Client: The target is D-alanine--poly(phosphoribitol) ligase subunit 2 from Streptomyces: MNGTTPDLGSTGTGTAGALPDPELITERITGFLTASLRVSVGPDDDYFAQGLANSLFSLELVTFVEDTFGLTVEVEDLNLDSFRTARRVTDFVLSKAGPGTGEAHADAV

The starting minibinder is: SPEASGREEQLILYRFLQIKRPIVRILKAAEEATSPGEREAVARAARNMIRELKRLKKEFPPPYSDLFDINVERLEAALRELEA

Predicted structure:
């Protein structure tokens, strides 16, 4: 509508990564799951074990996550354990988009 | 339980993810298109993708072939909005 100013929020270095807090991430995911599966889905509900979802649904979920949180899912990230509850998906989002996850590893020669 | 089954599913999901990403981009562009030129360009991309999906569906057995039908329906709905 008003195509005057691209507001990228200083995609540069001036601002630390601005992720929503985990509770907001989880709410977006449970909202998507509830709407898509047509049943109420809580953060710790395992929708695969409950028979509510299958591998095909995982694609809808993964592309929702990529689009909503602006991240890219790699082939190594596609494991069912990471995507079987909204809480686990939230953890994945935070680990993938968050800075500095490798702090516990001293990889200096 | 079997780890081999998990790897096969992972590879199938990744294959579909690569196909799904451009579909998502087209659907998003269809929601955002405002000028006649933008609408026409997105409509062309949607028609091309529908043709590609119908071709690819033949390479996938059920239940995976259902994903193609779902996404064709979404693209066709977007086309109706763009051409209305």
């Amino acid at each position: 509508m008003n195509g005057t100013t691209p507001d990228l929020g200083s995609t540069g270095t001036g601002t630390a990564g601005a992720l929503p807090d985990p509770e907001l991430i989880t709410e977006r995911i449970t909202g998507f799951l509830t709407a898509s599966l047509r049943v109420s889905v809580g953060p710790d509900d395992d929708y695969f074990a409950q028979g509510l979802a299958n591998s095909l649904f995982s694609l809808e979920l993964v592309t929702f996550v990529e689009d909503t949180f602006g991240l890219t899912v790699e082939v190594e990230d596609l494991n069912l354990d990471s995507f079987r509850t909204a809480r686990r998906v939230t953890d994945f989002v935070l680990s993938k988009a968050g800075p500095g996850t490798g702090e516990a590893h001293a990889d200096a020669v | 339980s079997p780890e081999a089954s998990g790897r096969e599913e992972q590879l199938i999901l990744y294959r579909f993810l690569q196909i799904k990403r451009p579909i998502v981009r087209i659907l998003k562009a269809a929601e955002e298109a405002t000028s006649p030129g933008e609408r026409e360009a997105v409509a062309r991309a949607a028609r091309n993708m529908i043709r590609e999906l119908k071709r690819l569906k033949k390479e996938f057995p059920p239940p995976y072939s259902d994903l193609f039908d779902i996404n064709v329906e979404r693209l066709e709905a977007a086309l109706r909005e763009l051409e209305a």

Consultant: All structures and binding changes here are computed predictions, not lab measurements.

Client: The first trial changes the binder's Q to Y at position 10 and L to F at position 13. Q10 hydrogen-bonds to the backbone of target V75 and L78; L13 rests on target S55 and L59. Would it bind better or worse?

Consultant: Worse, by prediction. No reliable pose emerges, so crowding by the rings is only a guess.

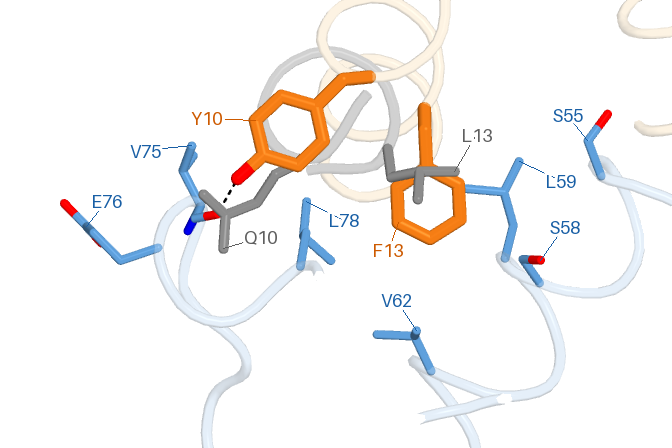
Q to Y at position 10 and L to F at position 13, old side chains gray and new orange, with target S55, L59, V75 and L78 in blue. Each close-up shows one of several predicted models, with close polar atoms joined by dashes; the text follows the consensus of the predictions, so the two can differ.

Client: Binder E9 hydrogen-bonds to target S55. With E to T at position 9 and Q to M at position 10, does the binder attach better?

Consultant: No, it is predicted to attach less well, and its placement is uncertain. Either substitution could cost hydrogen bonds.

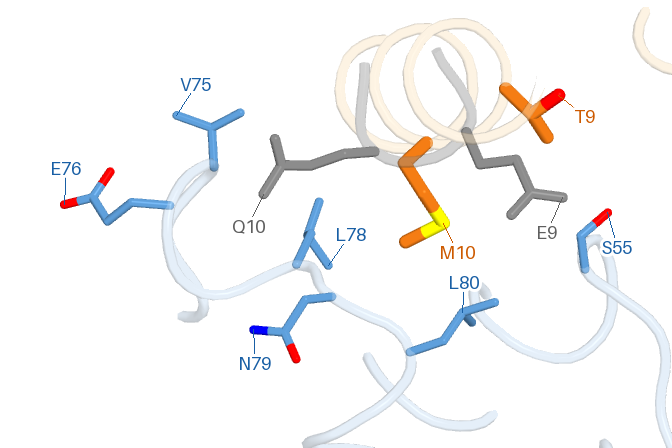
E to T at position 9 and Q to M at position 10, with target S55, V75 and L78.

Client: Binder F16 touches target L59, while K20 salt-bridges target E60 and touches T63. True or false: F to L at position 16 with K to L at position 20 costs binding.

Consultant: False; predicted binding improves, and this becomes the working design, the base for further substitutions. Both leucines contact target L59, and L20 also meets target E60 and T63, without the salt bridge. This trial cannot separate their effects.

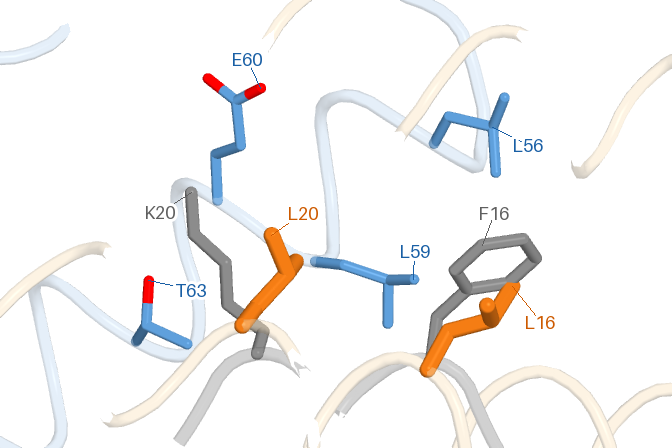
F to L at position 16 and K to L at position 20, with target L59, E60 and T63.

Client: Binder L13 and L17 lie against target L59 and V62, respectively. How does L to I at position 13 with L to M at position 17 compare?

Consultant: Its predicted affinity falls far short of the working design's, with no dependable pose. Both residues remain hydrophobic, so shape probably matters.

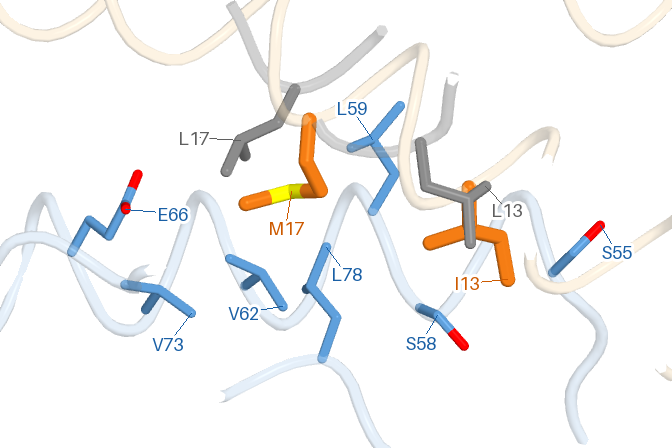
L to I at position 13 and L to M at position 17, with target L59 and V62.

Client: Binder L16 touches target L59, and V24 target T63. Does L to N at position 16 with V to S at position 24 improve or spoil binding?

Consultant: It badly spoils predicted binding, leaving the pose unresolved. Polar side chains probably cover these spots poorly, though either could be responsible.

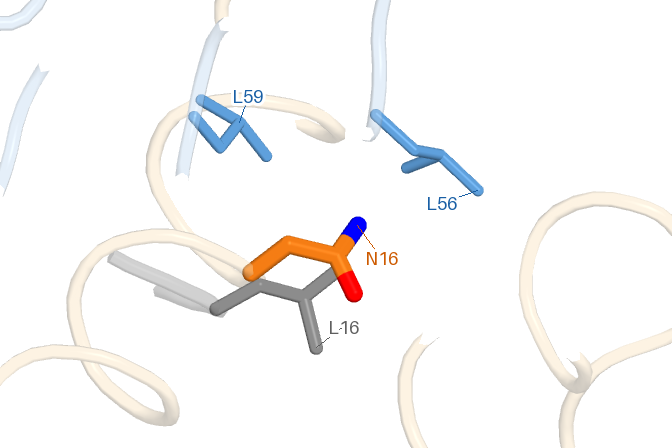
L to N at position 16, with target L56 and L59.

Client: Binder Q10 bonds to the target backbone, and L20 spans target L59, E60 and T63. Q to F at position 10 with L to Y at position 20: keep or toss?

Consultant: Toss; modelled binding worsens sharply. The rings may be too bulky, but there is no trustworthy complex to check.

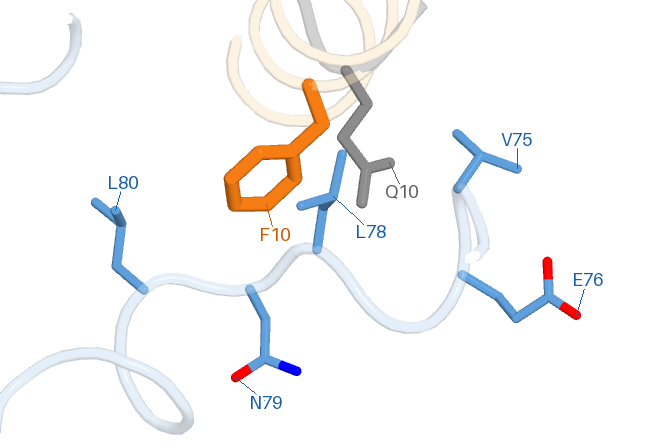
Q to F at position 10, with target V75 and L78.

Client: Binder L11 only grazes target V75. Would binding be better or worse after L to R at position 11?

Consultant: Neither, it is expected to be similar, and L11 stays. The arginine finds no consistent partner, suggesting a peripheral position.

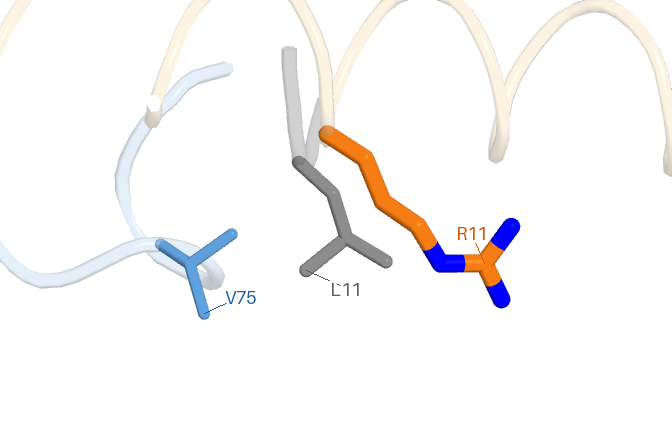
L to R at position 11, with target V75.

Client: On the binder's third helix, Y64 brushes target L56 and L67 leans on it. Does Y to N at position 64 with L to F at position 67 help it attach?

Consultant: Yes, predicted attachment is far better, and both join the working design. N64 still only brushes target L56, while F67 covers target L56 and L59. The ring plausibly fills this hydrophobic patch better, though neither substitution is tested alone.

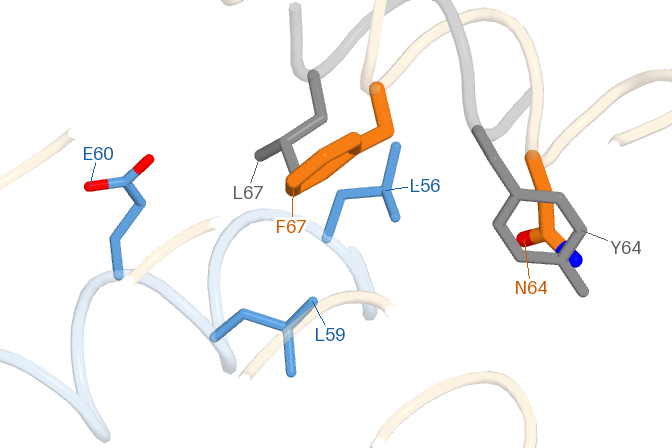
Y to N at position 64 and L to F at position 67, with target L56 and L59.

Client: Binder R7 skims target V75 and E76, and L17 sits on target V62. True or false: R to V at position 7 with L to Y at position 17 costs binding.

Consultant: True, much of the predicted binding is lost, and no clear pose remains. Tyrosine may overfill position 17, but its effect is not isolated.

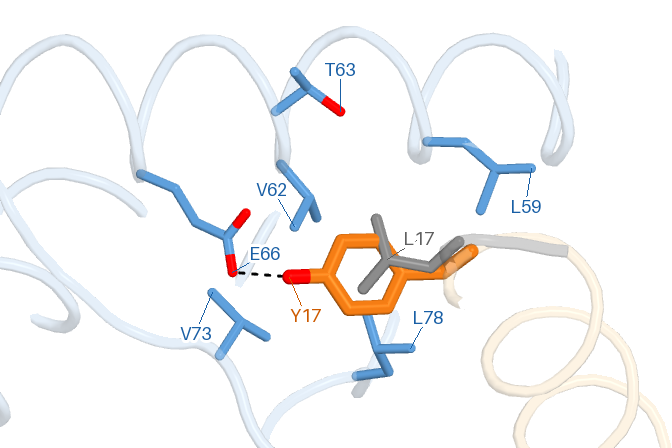
L to Y at position 17, with target L59, V62 and V73.

Client: Binder Q10 contacts target V75 and L78, now bonding to the backbone of V75. How does Q to R at position 10 compare?

Consultant: It closely matches the working design in predicted affinity, so Q10 stays. Arginine loses the hydrogen bond but still lies against both residues, suggesting that bond is dispensable.

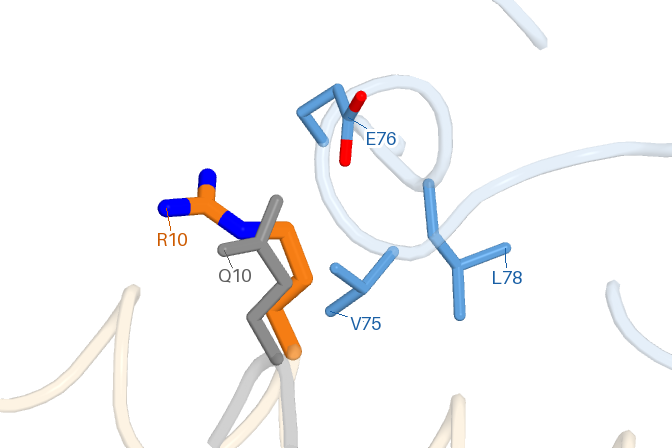
Q to R at position 10, with target V75, E76 and L78.

Client: Binder Y14 covers target E74, V75 and L78, and binder R74 salt-bridges target E60. Does Y to W at position 14 with R to N at position 74 improve or spoil binding?

Consultant: It tends to spoil it in the predictions. W14 keeps the same neighbours, but binder N74 has no lasting contact, and L20 also loses target E60. The missing salt bridge is the likelier cause.

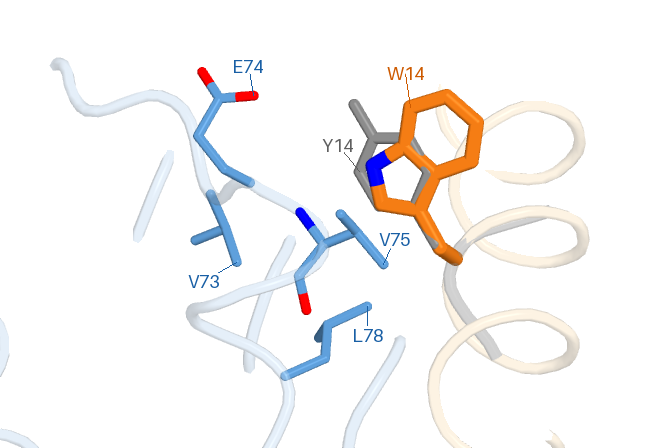
Y to W at position 14, with target E74, V75 and L78.

Client: R to Q at position 74 alone, replacing that same partner of target E60: keep or toss?

Consultant: Toss; computed binding is far worse, with no convincing pose. Glutamine is polar but neutral, so arginine's charge and reach probably matter.

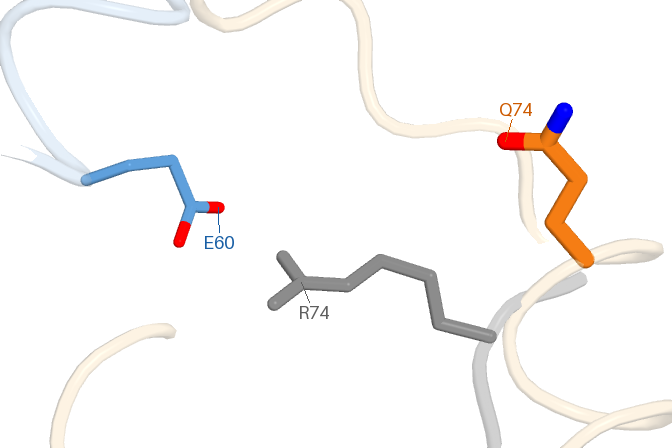
R to Q at position 74, laid onto the working design's pose, with target E60.

Client: Binder F67 covers target L56 and L59. Would binding be better or worse after F to Q at position 67?

Consultant: Far worse, the predictions say. Q67 retains only target L56, and binder L20 loses target E60 and T63. This patch seems to need a large hydrophobic partner, which may also steady nearby contacts.

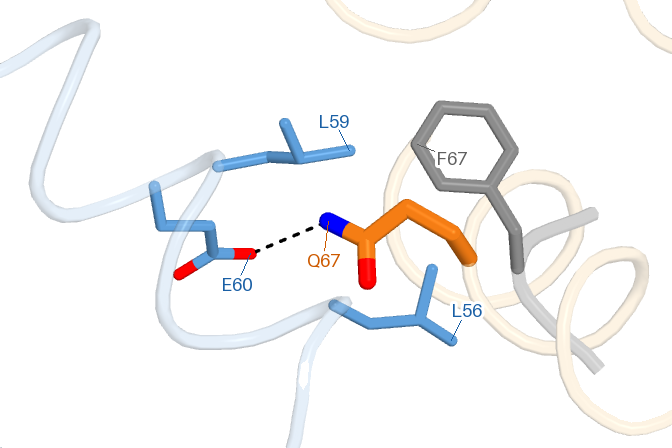
F to Q at position 67, with target L56, L59 and E60.

Client: Binder R7 hardly reaches target V75 and E76. After R to W at position 7, does the binder attach better?

Consultant: No, it is expected to attach less well. Tryptophan does settle against target V75, so the contacts do not explain the loss.

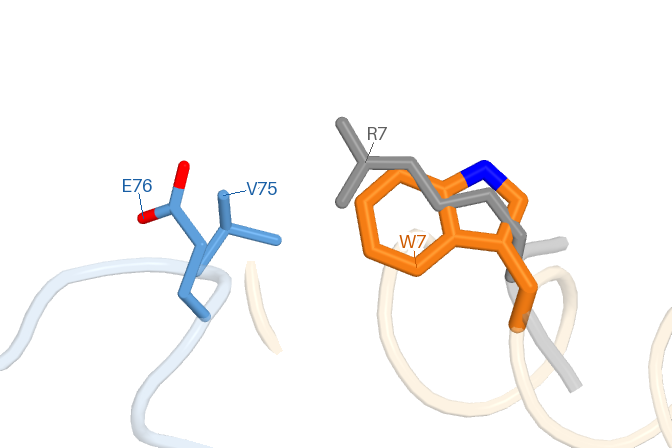
R to W at position 7, with target V75 and E76.

Client: Binder N64 grazes target L56, and R74 pairs with target E60. True or false: N to V at position 64 with R to V at position 74 costs binding.

Consultant: True, the predicted loss is large. V64 still grazes target L56, while V74 has no stable contact, again implicating the salt bridge.

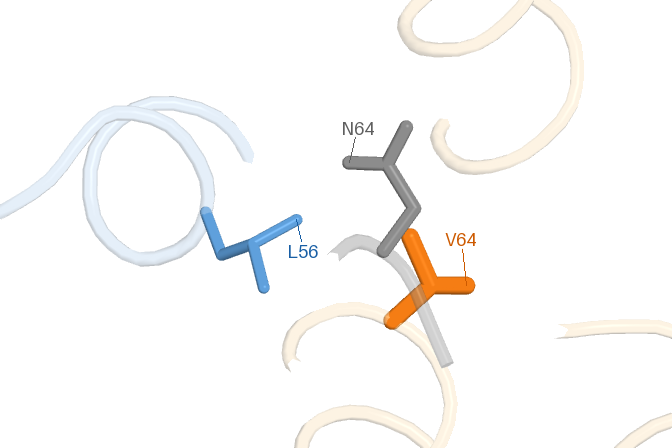
N to V at position 64, with target L56.

Client: Binder L20 contacts target L59, E60 and T63. How does L to K at position 20 compare?

Consultant: It outperforms the working design in predicted affinity and replaces it. Lysine keeps target T63 and restores the salt bridge to E60, which likely suits that acidic spot. This hints that L16 drove the earlier paired gain, although the third helix has changed since.

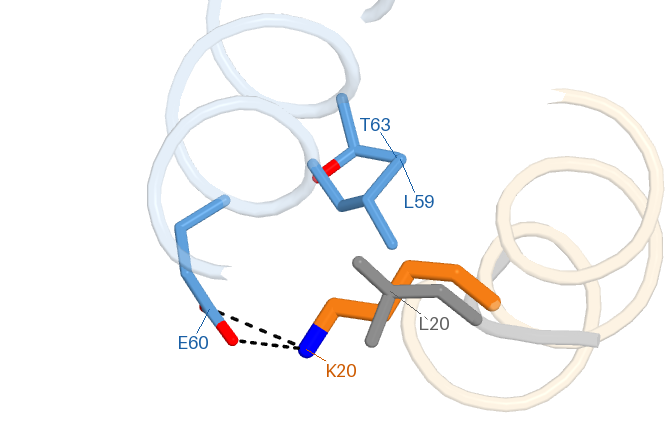
L to K at position 20, with target L59, E60 and T63.

Client: Binder R21 salt-bridges target E66 and hydrogen-bonds to the backbone of target V73. Does R to V at position 21 improve or spoil binding?

Consultant: It severely spoils modelled binding, and the binder cannot be placed reliably. Short, nonpolar valine can form neither interaction, which probably explains it.

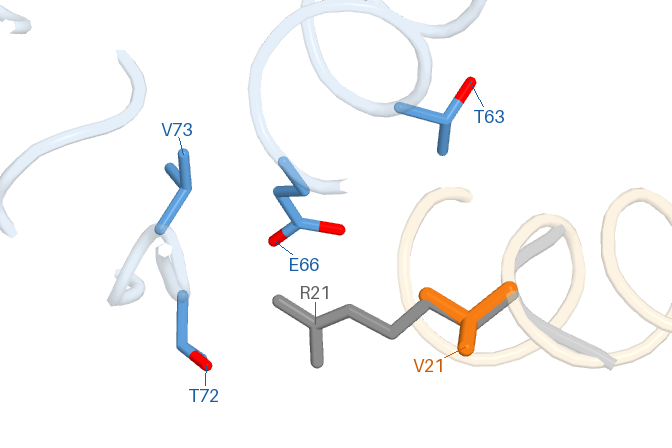
R to V at position 21, laid onto the working design's pose, with target E66 and V73.

Client: Binder L13 touches target S55 and L59; K20 pairs with target E60 and touches T63. L to M at position 13 with K to M at position 20: keep or toss?

Consultant: Toss; predicted binding worsens. Both methionines keep the same neighbours, but the salt bridge disappears. That fits a preference for charge at position 20, though M13 may contribute.

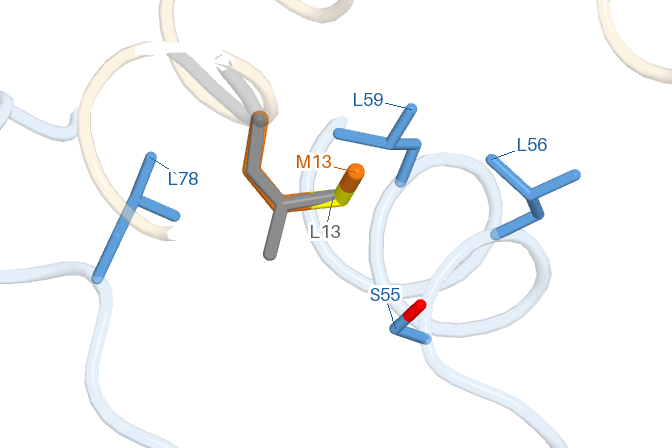
L to M at position 13, with target S55 and L59.

Client: Which design ranks best overall?

Consultant: The one with F to L at position 16, Y to N at position 64 and L to F at position 67, predicted to bind far better than the start: SPEASGREEQLILYRLLQIKRPIVRILKAAEEATSPGEREAVARAARNMIRELKRLKKEFPPPNSDFFDINVERLEAALRELEA

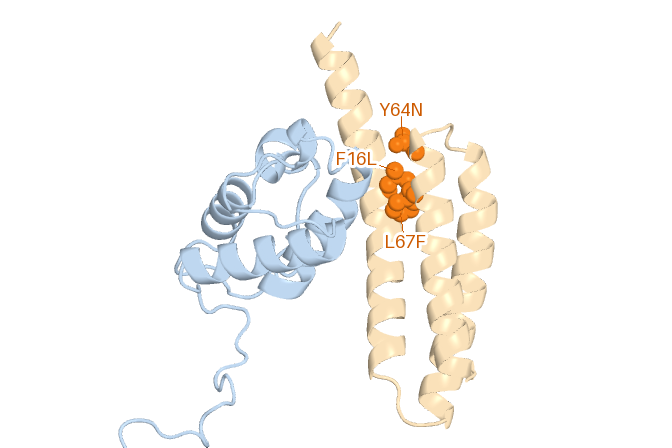
The final complex, target pale blue and binder pale orange, with side chains that differ from the start as orange spheres.

Client: What does this target want from a binder?

Consultant: The predictions favor hydrophobic packing flanked by long, positively charged side chains. Binder F67 covers target L56 and L59, while leucines 13, 16 and 17 line target L59 and V62. Binder Q10 and Y14 meet target V75 and L78, and V24 meets target T63. Evidence for these first-helix residues comes mostly from paired substitutions.

For charge, they favor binder K20 and R74 facing target E60, and R21 facing target E66, each supported by a single substitution. Binder K28 pairs with target D67 but is untested.

They argue against removing those charges, making position 67 polar or putting tryptophan at 7 and, less certainly, against aromatic rings at 10, 13 or 17. Arginine appears tolerated at 10 and 11, with no predicted gain.